Side-chain substitutions in a minibinder against an RNA 2',3'-cyclic phosphodiesterase

A surface that mixes many arginines with exposed aromatic rings poses a double problem: a binder must cover the nonpolar patches without stripping charged and polar groups of water and leaving them unpaired. The RNA 2',3'-cyclic phosphodiesterase of Robiginitomaculum sp. presented such a site. All structures and changes in binding described here were computed, and none was checked by measurement.

The target sequence, possibly one domain of the protein, was: MCQACMTYMYVYGRGLFSVGKGLAQWESIWHNRKRFGDFMRLFAALPIPDNAAQPLLGLQYGVPGAHWRPRENLHITLCFYGEVKDPMAIKALDEELASINAPALHIEIGEGGMFGGKTPRALWMGIANNPALMALAEACKGAAQRAGIAVERRSYTPHITLAYCRGTTDAQAARYLERLSGFRTPAFEADHFILYRSKLGTDPARYTPKAHYALGGEDWP

The starting minibinder, of 91 residues, was: MSADNVLFFFGYQLYTLVVNDLDDDDFDWEYLDMMQQYRDDDFFDEFFELFKESKKQLEKAYNTGDPEEFDAVFEKGMEEIKKLVEKYKNR

Structure prediction before any mutation:
Amino acid sequence: MCQACMTYMYVYGRGLFSVGKGLAQWESIWHNRKRFGDFMRLFAALPIPDNAAQPLLGLQYGVPGAHWRPRENLHITLCFYGEVKDPMAIKALDEELASINAPALHIEIGEGGMFGGKTPRALWMGIANNPALMALAEACKGAAQRAGIAVERRSYTPHITLAYCRGTTDAQAARYLERLSGFRTPAFEADHFILYRSKLGTDPARYTPKAHYALGGEDWP
Amino acid sequence: MSADNVLFFFGYQLYTLVVNDLDDDDFDWEYLDMMQQYRDDDFFDEFFELFKESKKQLEKAYNTGDPEEFDAVFEKGMEEIKKLVEKYKNR
Repeated sequence: MCQACMTYMYVYGRGLFSVGKGLAQWESIWHNRKRFGDFMRLFAALPIPDNAAQPLLGLQYGVPGAHWRPRENLHITLCFYGEVKDPMAIKALDEELASINAPALHIEIGEGGMFGGKTPRALWMGIANNPALMALAEACKGAAQRAGIAVERRSYTPHITLAYCRGTTDAQAARYLERLSGFRTPAFEADHFILYRSKLGTDPARYTPKAHYALGGEDWP
Repeated sequence: MSADNVLFFFGYQLYTLVVNDLDDDDFDWEYLDMMQQYRDDDFFDEFFELFKESKKQLEKAYNTGDPEEFDAVFEKGMEEIKKLVEKYKNR
């Protein structure tokens, strides 16, 4: 352990200010950190245009324990790629996504919903039944598979997350979902999708667009 | 290979929260949201039961100052989440 590492642990290491935990705990941290290495968290998504996002932002109140997602985090996930380390796999993914030939999508916000079993975990707005959206999501999975990136095989629930819930009760979430009944926005056209990097270590997470891909190309059947 | 993402999520969160003495405010709710869209709530109910117990045991091991104890307890937690994933592989 070098002098600079000792100084860093003493001054800047959270939970390591105790000298008694310093060197041994620090070496265990290094060992386990190498397992998780440097990686990019990637996902493909539809961005939300301002005219659809503004009404959604207006829904973000009145639920104790809700941690509302800011404007810049609102999106419809097409495919979550997880943590990807291999630059060649990332390059192949970009090439495969760019080769997708799919129509522009007509997106309607659907009913409110939640994830969570024993307690609520997330509150969201669903997307009205959209076979073209589901087909695009499957194409995004296929692109990852051809790039050698493992992806979830299960069907997913398209949605726009409004809040993560910490300490929200079932009754509070249910009241919120009742408040969302009949909520409507104008439909919007999605004419591209984006490969995002999600950068951890901040709240909210910062999304960096890595590439844009057009929808509704000339030769769409 | 969704199992790899859930194993990564479990291990990374377990390690990060314990080592940095962090709580629910620092939990990776985005990753959870990304995974919940693909799996049912029963899986994640068991996931969180296991995660809470594993975090408690790893905190105890961390506080001993013994890195071999820390690693042994961490690997036990990883073995348990692998079993949980296998239990649900046909669901």

Each step introduced substitutions into the parent sequence, meaning the best binder design up to that point.

The Gln37Ser+Asp41Glu variant looked, in prediction, like a worse binder than the parent sequence. The binder's loop residue Gln37 had rested against target Phe115, Tyr156 and His159 and shared a backbone hydrogen bond with target Thr157, whereas serine made no steady contact. In helix 3, Glu41 still touched target Gly116 but lacked the aspartate's hydrogen bond to it and its salt bridge to target Arg121. The pose shifted, and neither substitution could be blamed separately.

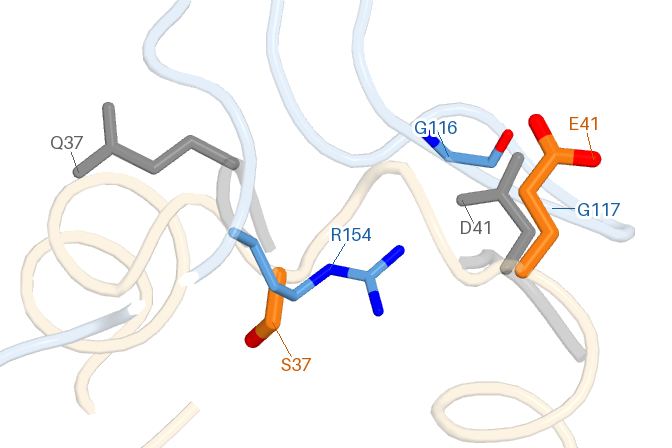
Gln37Ser+Asp41Glu near target Gly116, Gly117 and Arg154, with the old binder laid onto the new pose, old side chains gray, new ones orange and target residues blue. Throughout, dashed lines are the polar contacts of just the one model drawn; the description keeps to bonds found in a majority of the models.

With Met34Gln+Arg39Tyr, predicted binding improved, and the pair was carried forward. Met34, in binder helix 2, had lain against target Phe43 and Phe80; glutamine kept the latter contact and hydrogen-bonded to target Thr77. The binder's loop residue Arg39 had sat near the like charge of target Arg154, while tyrosine leaned on that arginine and hydrogen-bonded to target Glu152. The new polar bonds, relief of repulsion, or both may have helped in the shifted pose.

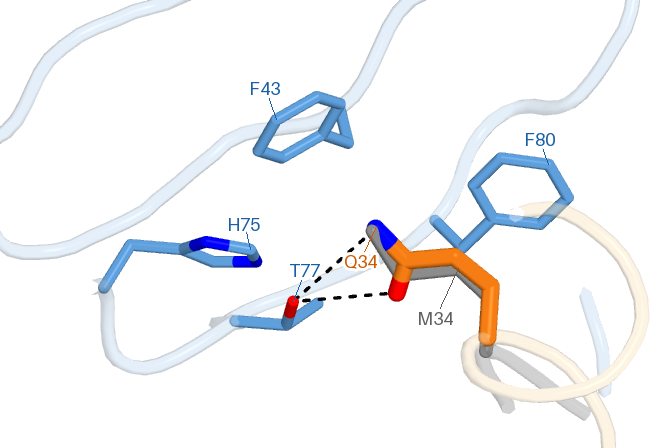
Met34Gln beside target Phe43, His75, Thr77 and Phe80.

When Tyr15Asp was introduced, modelled binding improved, giving a new parent sequence. Both residues at this helix 1 position touched target Phe36, so the local contact did not explain the gain. The binder moved, however, and its Met1 formed backbone hydrogen bonds with target Phe80 and Ala150. These perhaps outweighed losses such as the salt bridge from binder Glu30 to target Arg41.

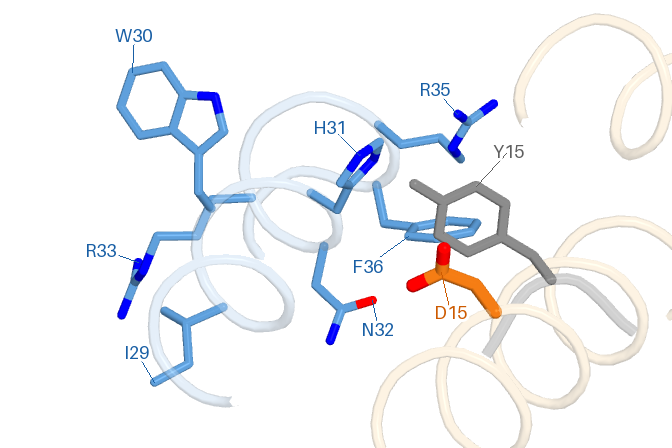
Tyr15Asp with target Asn32, Arg33, Arg35 and Phe36.

All told, the Asp21Gly+Gln36Asn variant was predicted to bind far more weakly. The binder's loop position 21 went from no steady contact to grazing target Arg14, and its position 36, in helix 2, stayed against target Phe115. Such small changes did not account for the result, although the loss of binder Met1's backbone bonds to target Phe80 and Ala150 may have contributed.

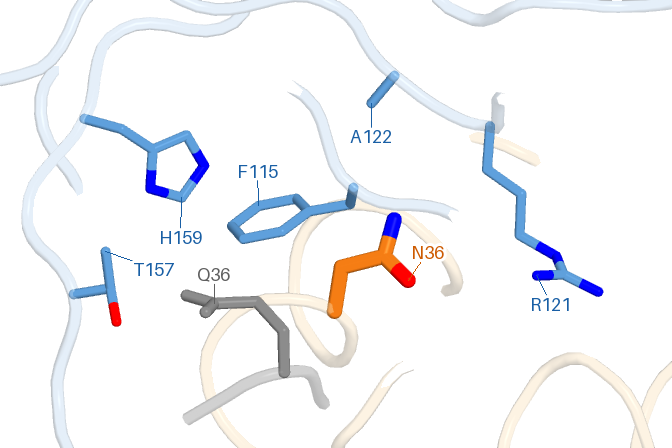
Gln36Asn among target Phe115, Arg121, Thr157 and His159.

The Asn63Glu+Asp71Glu variant was modelled as a much worse binder than the parent sequence. Binder position 63, in helix 3, had no steady partner in either form, and position 71, in helix 4, retained its salt bridge to target Arg35. The cause was not evident locally, but the pose changed and hydrogen bonds from binder Met1 to target Ala150 and from binder Asn5 to target Glu83 disappeared.

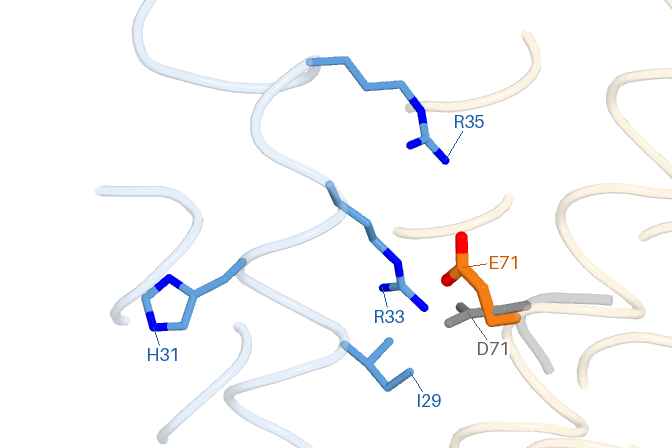
Asp71Glu near target His31, Arg33 and Arg35.

In the case of Phe8Ser+Phe74His, computed binding suffered greatly. Phe8, in binder helix 1, had nestled among target Phe36, Phe39, Glu83 and Lys85, of which serine reached only Phe36. Phe74, in binder helix 4, had covered target Arg35 and Phe36, and histidine held neither. The pose also moved. Together the two rings probably supplied important nonpolar burial, though their shares were not separated.

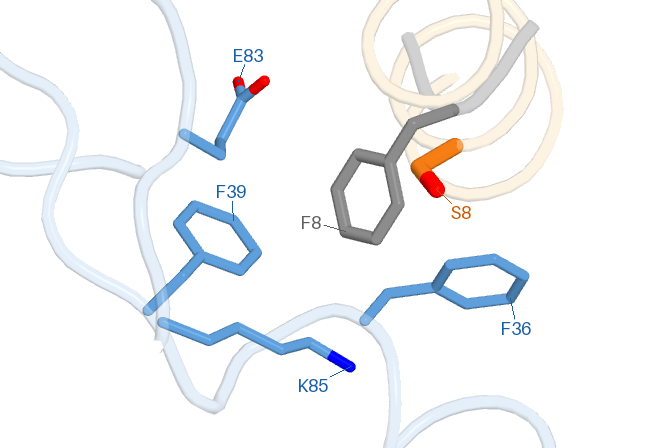
Phe8Ser with target Phe36, Phe39, Glu83 and Lys85.

Introducing Gln37Asn+Phe70Tyr strengthened predicted binding, and both substitutions joined the parent sequence. By then binder Gln37 was pairing its backbone with target Arg154 and Ser155. Asparagine preserved that pairing, gave up a hydrogen bond to target Arg153 and gained one to the backbone of target Thr157, suggesting that the shorter amide fitted this loop well. In binder helix 4, position 70 exchanged contact with target His31 for a faint touch on target Asn32. Neither substitution was tested alone.

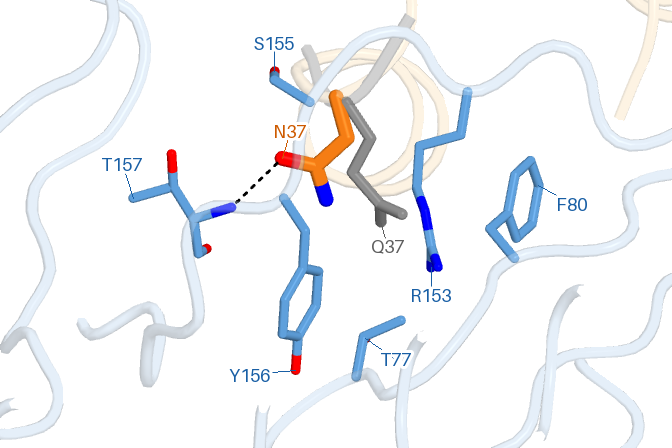
Gln37Asn beside target Arg153, Ser155, Tyr156 and Thr157.

Overall, the Asn20Gly+Gln36Asn variant was expected to bind about as well as the parent sequence, which was retained. Binder position 20, in helix 1, made no lasting contact, and binder Asn36 reproduced the glutamine's contact with target Phe115 and hydrogen bond to target Arg121. Gln36Asn therefore seemed tolerable in this background, despite its earlier poor showing with Asp21Gly.

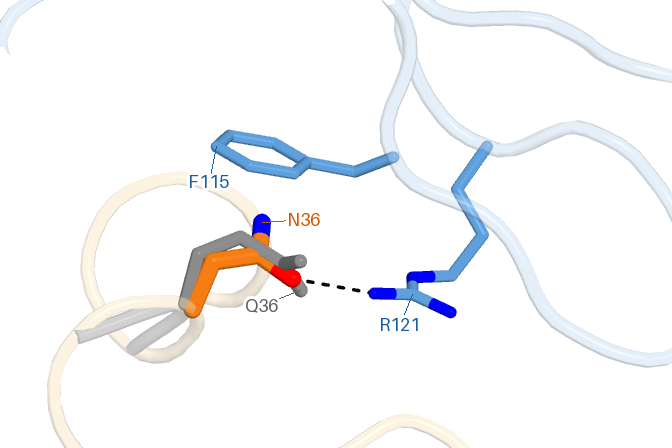
Gln36Asn next to target Phe115 and Arg121.

The Tyr38Asp+Asp71Gln variant appeared a far poorer binder in the predictions. The binder's loop residue Tyr38 had hydrogen-bonded to the backbone of target Phe80 and lain along target Val151, Glu152 and Arg153; aspartate instead bonded only to target Arg154. Binder Gln71 kept a hydrogen bond to target Asn32 but, being neutral, lost the salt bridge to target Arg35. Either loss could have mattered, and backbone bonds at the binder's N-terminus were also broken.

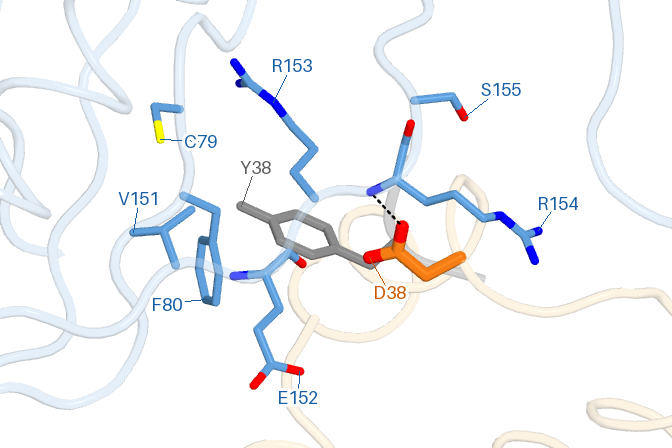
Tyr38Asp with target Phe80, Val151, Glu152, Arg153 and Arg154.

As for Val19Leu+Asp21Gly, modelled binding was essentially unaffected, and the pair was not kept. Val19, in binder helix 1, had sat against target Val11 and Arg33, whereas leucine only brushed target Trp26, Ile29 and Arg33. Glycine removed the salt bridge that binder Asp21 had by then formed with target Arg14. New contacts elsewhere with target Trp26 may have compensated.

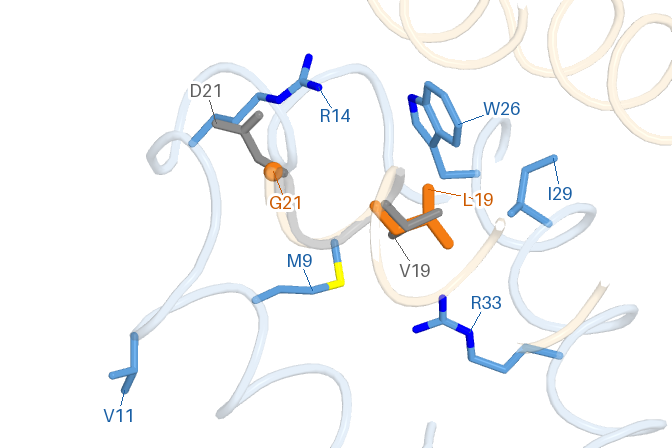
Val19Leu+Asp21Gly near target Val11, Arg14, Trp26, Ile29 and Arg33.

When Asn63Glu+Lys89Arg was introduced, predicted binding was left about the same, so the parent sequence stood. Binder Glu63 again found no partner, and Arg89, in binder helix 4, added a salt bridge to target Glu152 without evident benefit. The tolerance of Asn63Glu here pointed tentatively to Asp71Glu as the source of the earlier loss.

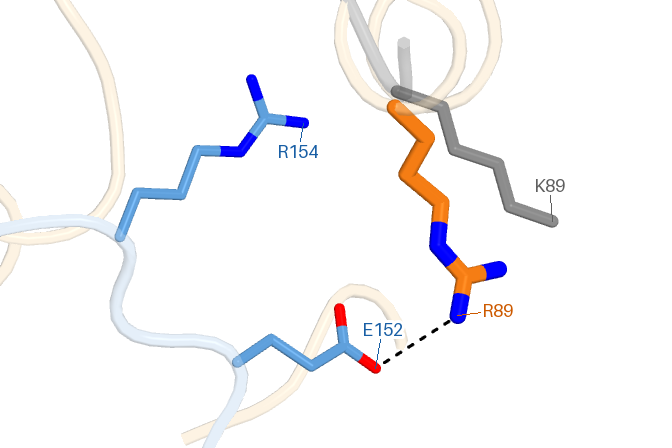
Lys89Arg beside target Glu152 and Arg154.

On balance, the Phe44Tyr variant was computed to bind more weakly. Either ring at this helix 3 position lay against target Arg121, leaving the cost of the added hydroxyl unexplained locally. Farther away, hydrogen bonds from binder Asn5 to target Glu83 and from binder Arg91 to target Arg154 were lost.

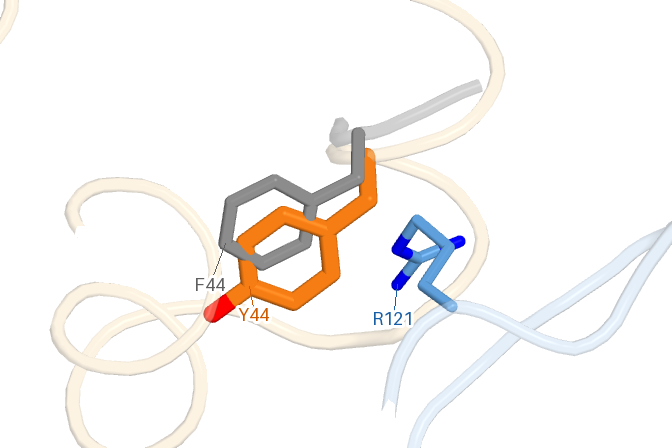
Phe44Tyr next to target Arg121.

The Tyr12Phe+Asp41Pro variant looked like a worse binder than the parent sequence when modelled. In binder helix 1, Phe12 kept the tyrosine's contacts with target Phe36, Phe39 and Leu200 and added target Asn32. Binder Pro41 scarcely reached target Gly116 and Gly117 and could not pair with target Arg121. Proline, which also constrains the backbone, was the likelier cause, but it was not isolated.

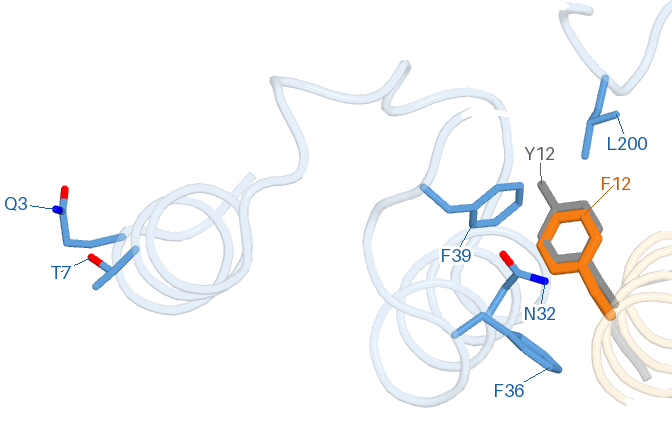
Tyr12Phe among target Asn32, Phe36, Phe39 and Leu200.

With Asn37Lys+Phe44Tyr, predicted binding suffered severely. Lysine lost the asparagine's backbone bonds to target Arg154, Ser155 and Thr157 and only skimmed target Arg154 and His159, while binder Tyr44 remained on target Arg121. Because Phe44Tyr alone had cost less, lysine apparently added to the damage, plausibly by placing a long cation beside an arginine-bearing loop.

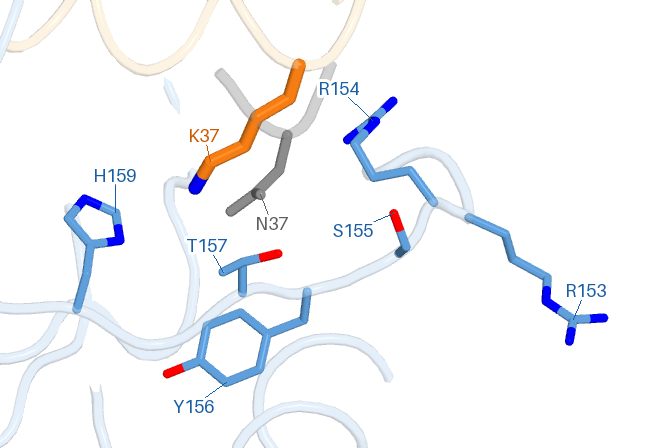
Asn37Lys with target Arg153, Arg154, Ser155, Thr157 and His159.

Placing Asn5Val+Asn20His in the parent sequence greatly weakened computed binding. Asn5, in binder helix 1, had hydrogen-bonded to both the backbone and side chain of target Glu83, which the nonpolar valine side chain could not do. Nearby backbone bonds from binder Met1 and Ala3 were lost too. Since binder position 20 still had no steady contact, Asn5Val seemed the more probable cause.

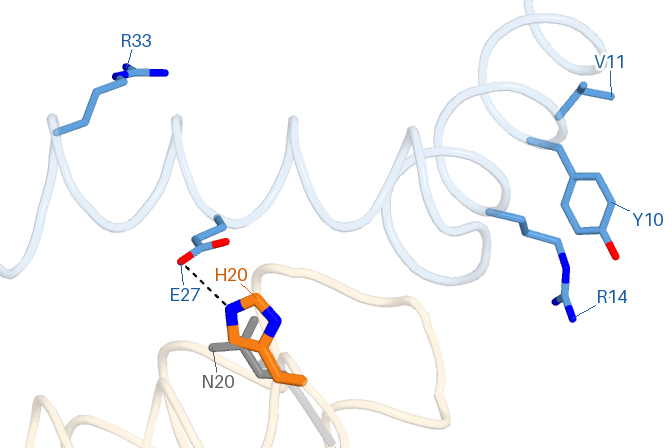
Asn20His near target Val11, Arg14, Glu27 and Arg33.

All told, the Asp41Glu+Tyr62Arg variant was predicted to bind much as the parent sequence did and was not adopted. Binder Glu41 stayed against target Gly116 but lost contact with target Gly117 and the salt bridge to target Arg121; binder position 62, in helix 3, had no regular partner before or after. That salt bridge thus appeared dispensable, which cast suspicion on Gln37Ser in the first step.

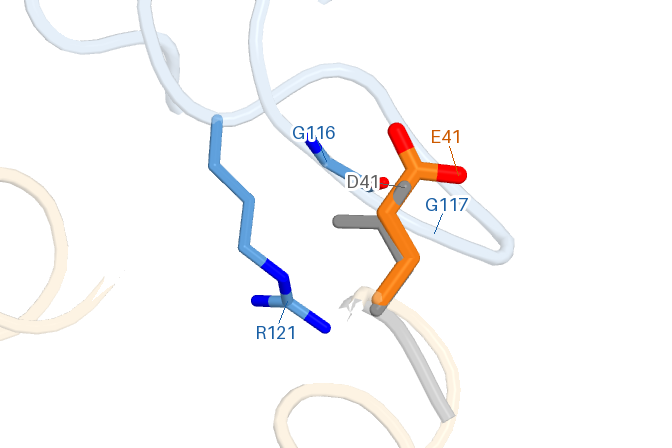
Asp41Glu beside target Gly116, Gly117 and Arg121.

The best design carried Tyr15Asp+Met34Gln+Gln37Asn+Arg39Tyr+Phe70Tyr. It was predicted to bind far better than the starting minibinder, with a confidently modelled interface, although its Tyr39 and Tyr70 made no steady target contacts in that structure.

Its sequence was: MSADNVLFFFGYQLDTLVVNDLDDDDFDWEYLDQMQNYYDDDFFDEFFELFKESKKQLEKAYNTGDPEEYDAVFEKGMEEIKKLVEKYKNR

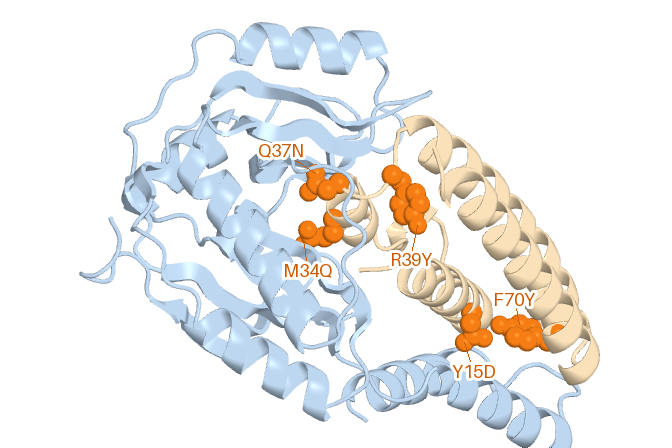
The whole final complex, with the target pale blue, the binder pale orange and side chains that differ from the start as orange spheres.

The predictions favored a binder that combined aromatic cover with hydrogen bonds to the target's backbone. Rings at binder positions 8, 12 and 74 gathered around target Phe36, and binder Tyr38 lay along target Val151 to Arg153. Amides suited binder positions 5, 34 and 37, facing target Glu83, Thr77 and the Arg153 to Thr157 loop, respectively. The favored design also had aspartates at positions 15 and 71, paired with target Arg33 and Arg35, and phenylalanine rather than tyrosine at position 44. Backbone bonding by binder Met1 seemed worth protecting, since some of it vanished in every large predicted loss. With the caution that most substitutions came in pairs, the predictions argued against removing the binder's rings at 8 and 38, and against valine at 5, serine or lysine at 37, proline at 41, glutamate or glutamine at 71 and histidine at 74.